Binder design against a DUF2203 family protein

Target, a DUF2203 family protein: MDSDPVDRYFSVEQARAALPDIVEQAERLIDLRWRLADAQFDLQHAEAPDSSVPEAKALEARVHDIVEGFTQQGLQVKGVAPLLLDFPAQVEGREGLLCWLEREPDLAYWHPVELGFMGRRPIPD

Starting minibinder: RLTAAELLFSYRILSPASREALRELLAAVEADDRERARRVFEKHRPVVEQNYQGTRVFEAAQSDDARAREKALFFLKEYFAQ

In silico complex, binder last:
Amino acid sequence: MDSDPVDRYFSVEQARAALPDIVEQAERLIDLRWRLADAQFDLQHAEAPDSSVPEAKALEARVHDIVEGFTQQGLQVKGVAPLLLDFPAQVEGREGLLCWLEREPDLAYWHPVELGFMGRRPIPD
Amino acid sequence: RLTAAELLFSYRILSPASREALRELLAAVEADDRERARRVFEKHRPVVEQNYQGTRVFEAAQSDDARAREKALFFLKEYFAQ
């Protein structure tokens, strides 16, 4: 997956302009993850309603659709719980990733491709 | 397929402070001590609020609904069993 979207690079401005929609979808994903965990708890306990299996399957499909949507926009999805999204970019003349972790208030960090999330640093603005 | 713990918490990304908050919460929930769970939440609120699912687990642990508290216990035990 990481090698497929290299044809799409984001500027910082493009990534920040895209962020409001991404935040909206991330909030939906966060809610869905809780609802799915709750449904999984119910399925493992004797009081589960008859509708529990179809509900869990529907929730899983919705989670998959949101994650797939990020990939189709050219993002790299590095984690789902929490959601960790990378925007392919050129930063300081090198191959990098603008990096957003769910609930971060804005797009403020990047990392060189080779260093990963642990190597993230402020976007030079 | 992700487990309930994996859907709610990533131990690869959680800070040591977040993990300590969850450990303290587990102790309170194992003792079925709702007031202690509330105090743990207030003590660790800034760290917990950085993780949306952490907040929901803390709220479940404080609930007057015994099923909600059972869910909190289940999620916390799964997290620490890994």

All structures and binding outcomes here were predicted by computation, and none was measured.

1. Tyr52Asp/Gln53Asn/Ala60Leu was predicted to make binding better. Tyr52 had rested against target Ile30 and Arg103, whereas Asp52 formed a salt bridge with that arginine. Position 53 gave up a hydrogen bond to the target's Ile30 backbone, and both Asn53 and Leu60 met target Trp34. Charge pairing and fuller cover of the indole ring may each have helped. This candidate became the baseline.

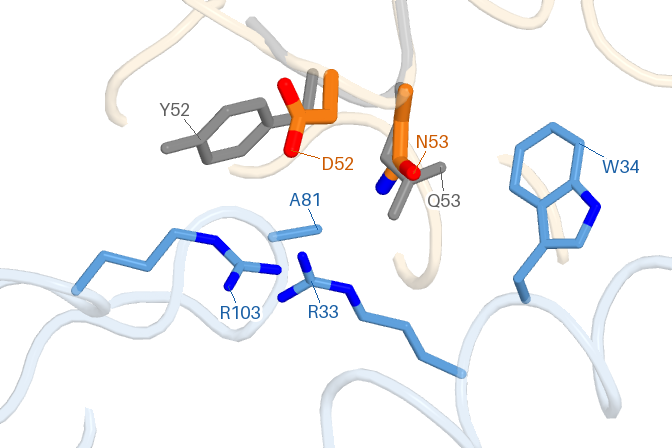
Tyr52Asp/Gln53Asn, with old side chains gray, new ones orange, and target Arg33, Trp34, Ala81 and Arg103 blue. Throughout, dashed lines are the polar contacts of just the one model drawn; the discussion ignores those that don't recur across predictions.

2. Asn53Asp was expected to weaken binding. Asp53 still touched target Trp34 and gained a salt bridge to target Arg33, but lay near the negative target Glu102. Binder Val57 and Leu60 also lost contact with Trp34. Repulsion and looser packing probably outweighed the new bridge, and Asn53 stayed.

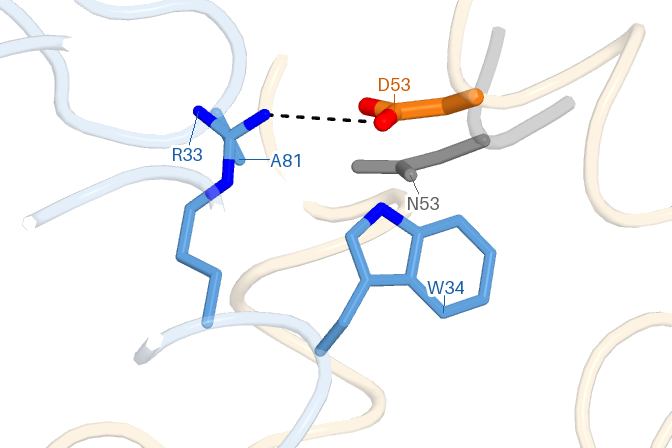
Asn53Asp with target Arg33, Trp34 and Ala81.

3. With Ala5Gly/Ile13Thr, the binder was predicted to bind more strongly. In the loop after helix 1, Ile13 had simply leaned on target Pro82. Thr13, also branched but carrying a hydroxyl, kept that contact, hydrogen-bonded to the proline's backbone and reached target Leu84. Position 5 made no lasting contact either way, so threonine seemed the likelier contributor, though it was not tested alone. Both swaps were kept.

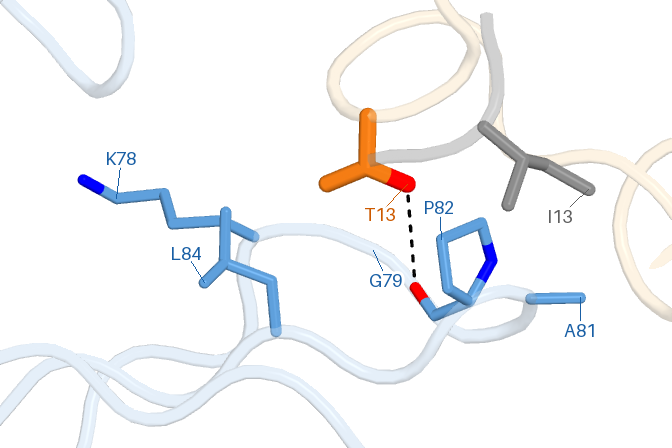
Ile13Thr with target Lys78, Gly79, Ala81, Pro82 and Leu84.

4. After Arg1Asp/Glu6Asn, computed binding was poorer. The binder's N-terminal arginine had lain against target Glu60, and aspartate lost that contact, plausibly through like-charge repulsion. Position 6, in helix 1, only grazed the target before and after. The baseline stood.

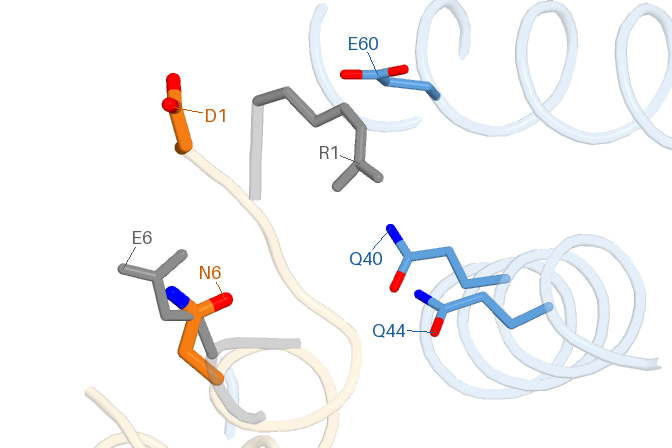
Arg1Asp/Glu6Asn with target Gln40, Gln44 and Glu60.

5. Leu8Arg/Thr13Leu/Glu49Tyr was expected to weaken binding. In helix 1, Leu8 had nestled against target Trp34 and Ala37, but Arg8 merely brushed target Ala81, and the binder shifted. Leu13 touched target Pro82, Leu84 and Phe117 without threonine's hydrogen bond, while position 49 stayed off the interface. Either loss could have mattered, and no swap was kept.

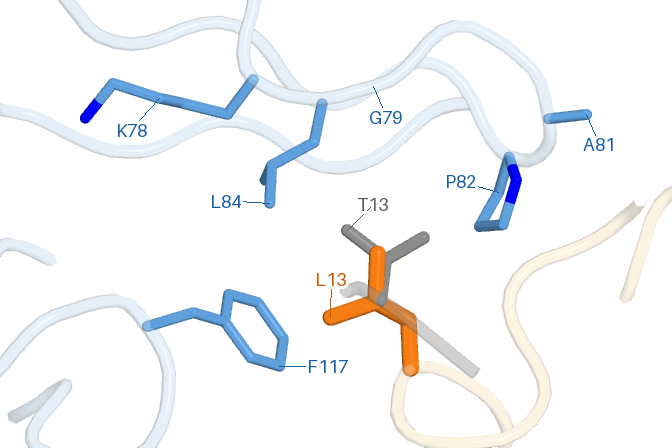
Thr13Leu with target Lys78, Gly79, Ala81, Pro82, Leu84 and Phe117.

6. With Leu8Gln/Val57Ala/Lys71Arg, the binder was predicted to bind far less strongly. It could not be placed reliably, so its new contacts were unknown. In the baseline, Leu8 and Val57 had both touched target Trp34, and Lys71 had paired with target Asp38. Stripping nonpolar cover from the tryptophan was one plausible cause. The candidate was dropped.

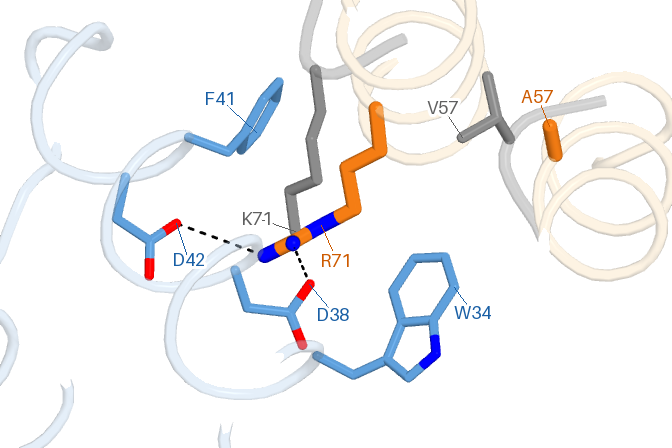
Val57Ala/Lys71Arg with target Trp34, Asp38, Phe41 and Asp42.

7. When Leu8Arg was made alone, modelled binding was far poorer. Position 8 again left target Trp34 and Ala37, and the binder moved, pulling its Arg1, Leu2 and Ala4 away from target Glu60, Gln40 and Ala37, respectively. A long, charged side chain apparently could not replace leucine on this nonpolar patch. Leu8 stayed.

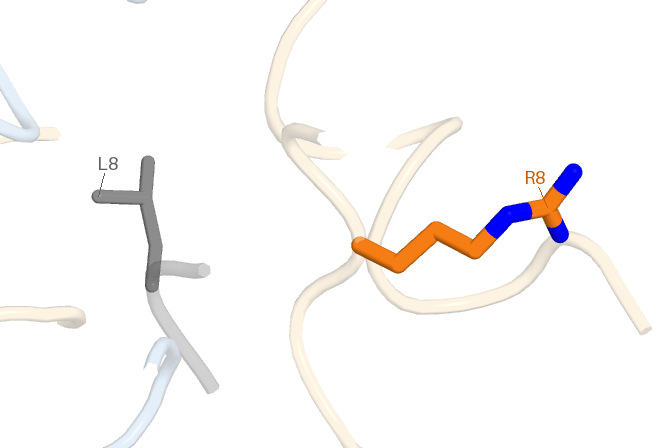
Leu8Arg, with no target residue near enough to draw.

8. Thr13Pro/Asp52Ser/Phe75Arg was expected to weaken binding greatly. No dependable arrangement of the complex emerged. The swaps removed the hydroxyl that bonded to target Pro82, the charge that paired with target Arg103, and the helix 5 ring that covered target Trp34 and Ala37. Their effects could not be separated, and all were discarded.

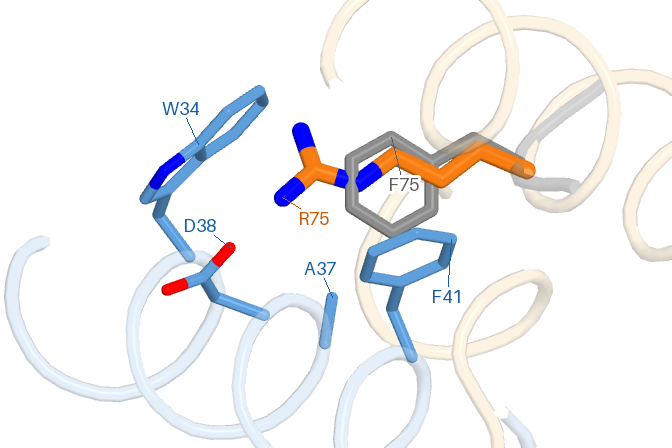
Phe75Arg laid onto the baseline pose, with target Trp34, Ala37, Asp38 and Phe41.

9. With Gln62Glu, the binder was predicted to bind about as strongly. This helix 4 position had no stable target contact as either amide or acid, which probably explained its tolerance of the added charge. The baseline was unchanged.

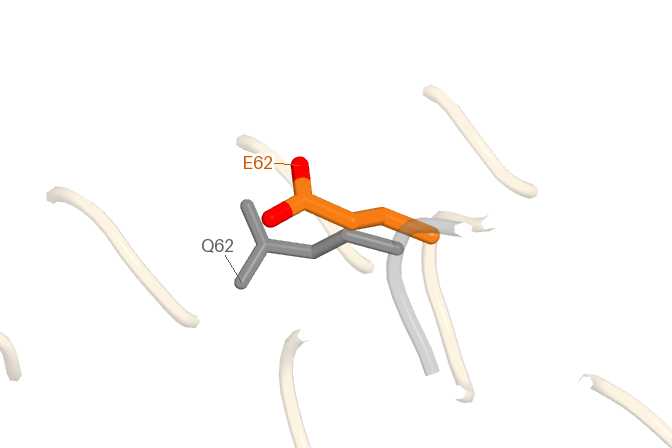
Gln62Glu, with no target residue near enough to draw.

10. After Leu8Trp/Arg12His/Asn53Gln, computed binding was poorer. Trp8 still met target Trp34 but no longer Ala37, suggesting that the bulky ring fitted less well than leucine. His12 lost the arginine's contact with target Lys78. The longer Gln53 added target Ala81, Pro82 and a hydrogen bond to Glu102, but these did not rescue the candidate, which was set aside.

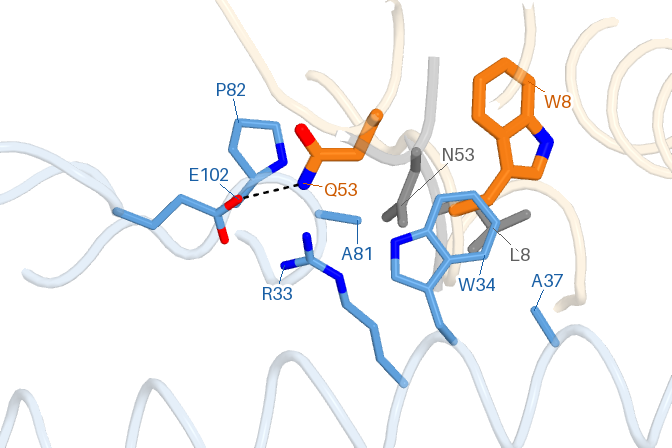
Leu8Trp/Asn53Gln with target Arg33, Trp34, Ala37, Ala81, Pro82 and Glu102.

11. Leu8Thr/Phe9Arg/Phe74Pro was expected to weaken binding severely, and the binder's placement became uncertain. Phe74 had lain across target Gln40, Phe41 and Gln44. Proline removed that broad surface and, lacking a backbone NH, may have distorted helix 5. Threonine offered less nonpolar surface than Leu8, while Phe9 had only skimmed target Ala81. None was carried forward.

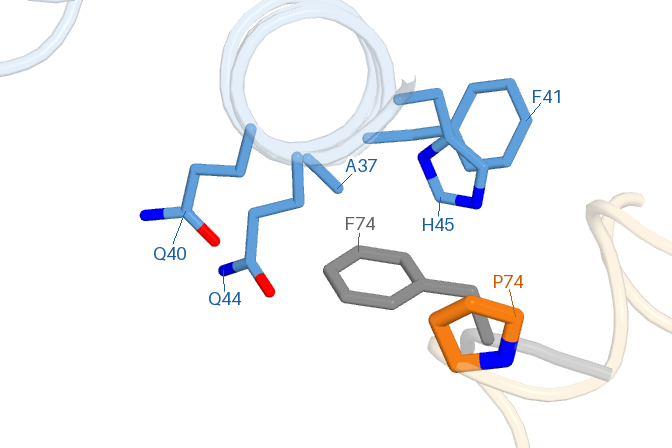
Phe74Pro laid onto the baseline pose, with target Ala37, Gln40, Phe41, Gln44 and His45.

12. With Leu2Met/Arg56His, the binder was predicted to bind much less strongly. Met2 preserved the backbone hydrogen bond to target Gln40 and added target Val80, and His56 remained on target Trp34, so the local contacts explained little. Farther away, binder Ser10 lost hydrogen bonds to the target backbone at Val80 and Ala81, a possible indirect cost. The baseline held.

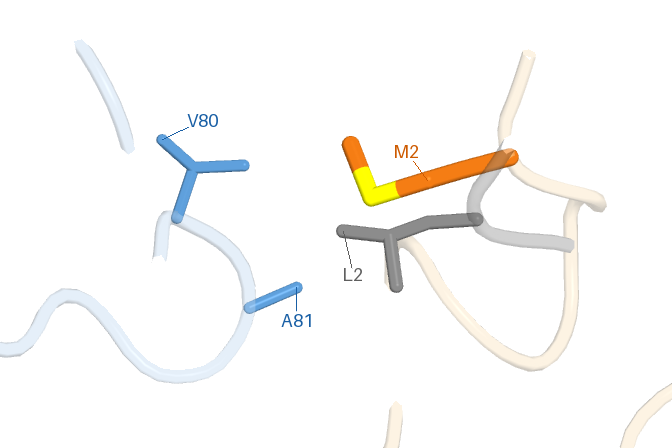
Leu2Met with target Val80 and Ala81.

13. After Thr13Pro/Gln50Arg/Asn53Ser, modelled binding was poorer. Pro13, unable to donate a hydrogen bond, lost target Pro82 and Leu84, and nearby binder Ser10 loosened its hold. The short Ser53 scarcely reached target Arg33 and Trp34, and position 50 lost a faint contact with target Arg103. A disengaged loop probably contributed, and the swaps were dropped.

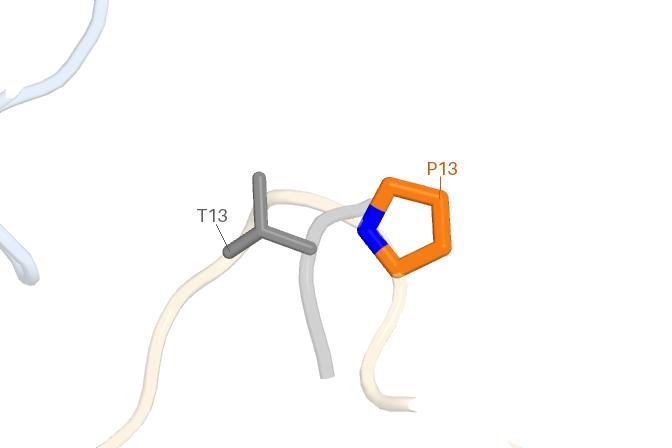
Thr13Pro, with no target residue near enough to draw.

14. Tyr79Ala was expected to improve binding. Neither residue at this helix 5 position made a lasting target contact. Binder Thr13 newly touched target Lys78, but the contacts did not really explain the gain. Ala79 entered the baseline.

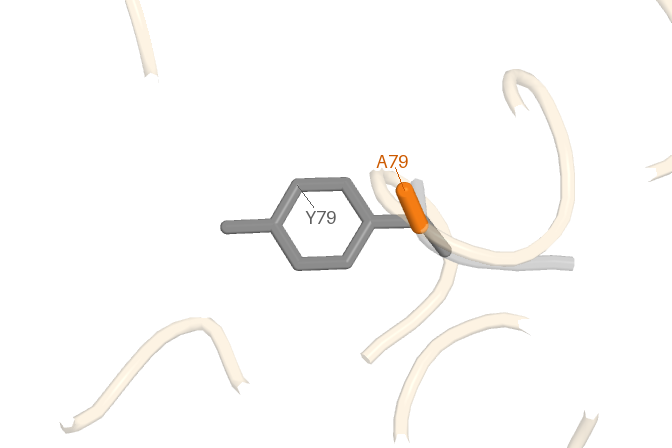
Tyr79Ala, with no target residue near enough to draw.

15. With Arg12Asp/Phe74Tyr/Phe75His, the binder was predicted to bind far less strongly. Tyr74 retained target Gln40, Phe41 and Gln44, but the smaller, more polar His75 kept only target Ala37 and lost Trp34. Asp12 left target Lys78 despite their opposite charges, and the binder's N-terminal contacts suffered too. Positions 12 and 75 were thus the likelier causes, though neither was isolated. The baseline remained.

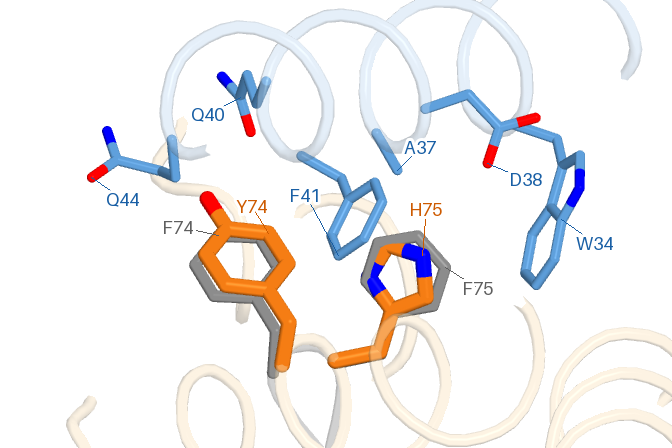
Phe74Tyr/Phe75His with target Trp34, Ala37, Asp38, Gln40, Phe41 and Gln44.

16. After Leu14Gln/Thr55Ile/Gln62Glu, computed binding was better. In the loop, Leu14 had only brushed target Ala81 and Pro82, whereas the amide of Gln14 hydrogen-bonded to the Ala81 backbone. Positions 55 and 62 stayed off the interface, and Gln62Glu alone had earlier changed little. The new bond was a plausible explanation, although an indirect effect of Ile55 remained possible. All three were kept.

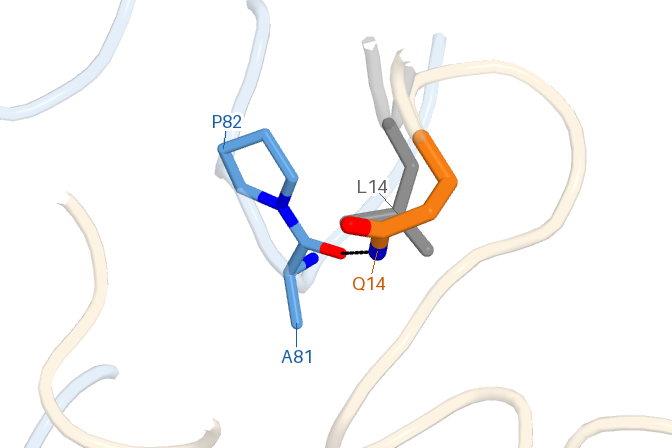
Leu14Gln with target Ala81 and Pro82.

Candidate 16 was the best overall, with a confidently modelled interface and predicted binding far better than at the start. It carried Ala5Gly/Ile13Thr/Leu14Gln/Tyr52Asp/Gln53Asn/Thr55Ile/Ala60Leu/Gln62Glu/Tyr79Ala.

Final sequence: RLTAGELLFSYRTQSPASREALRELLAAVEADDRERARRVFEKHRPVVEQNDNGIRVFELAESDDARAREKALFFLKEAFAQ

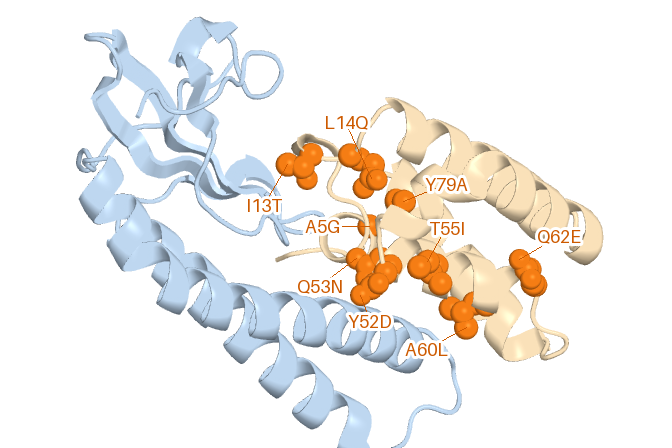
The whole final complex, with the target pale blue, the binder pale orange, and side chains that differ from the start as orange spheres.

The predictions favored a binder that covered the target helix bearing Trp34, Ala37 and Phe41 with largely nonpolar surface. Binder Leu8 and Phe75 spanned the first two, Arg56, Val57 and Leu60 added cover on the tryptophan, and an aromatic ring at 74 lay on the phenylalanine. Of these, leucine at 8 had the most direct support.

Along target residues 79 to 82, the predictions favored neutral polar side chains able to bond to the backbone, namely binder Ser10, Thr13 and Gln14. Complementary charges completed the interface: binder Arg1 with target Glu60, Arg12 with target Asp2 and Asp4, Asp52 with target Arg103, Arg67 with target Asp42, and Lys71 with target Asp38.

The clearest things to avoid were arginine at binder position 8 and aspartate at 53, each disfavored on its own. Proline at 13 or 74, acids at 1 or 12, polar replacements for Phe75 and the Leu2Met/Arg56His pair also accompanied weaker predicted binding, although only in candidates that combined several swaps.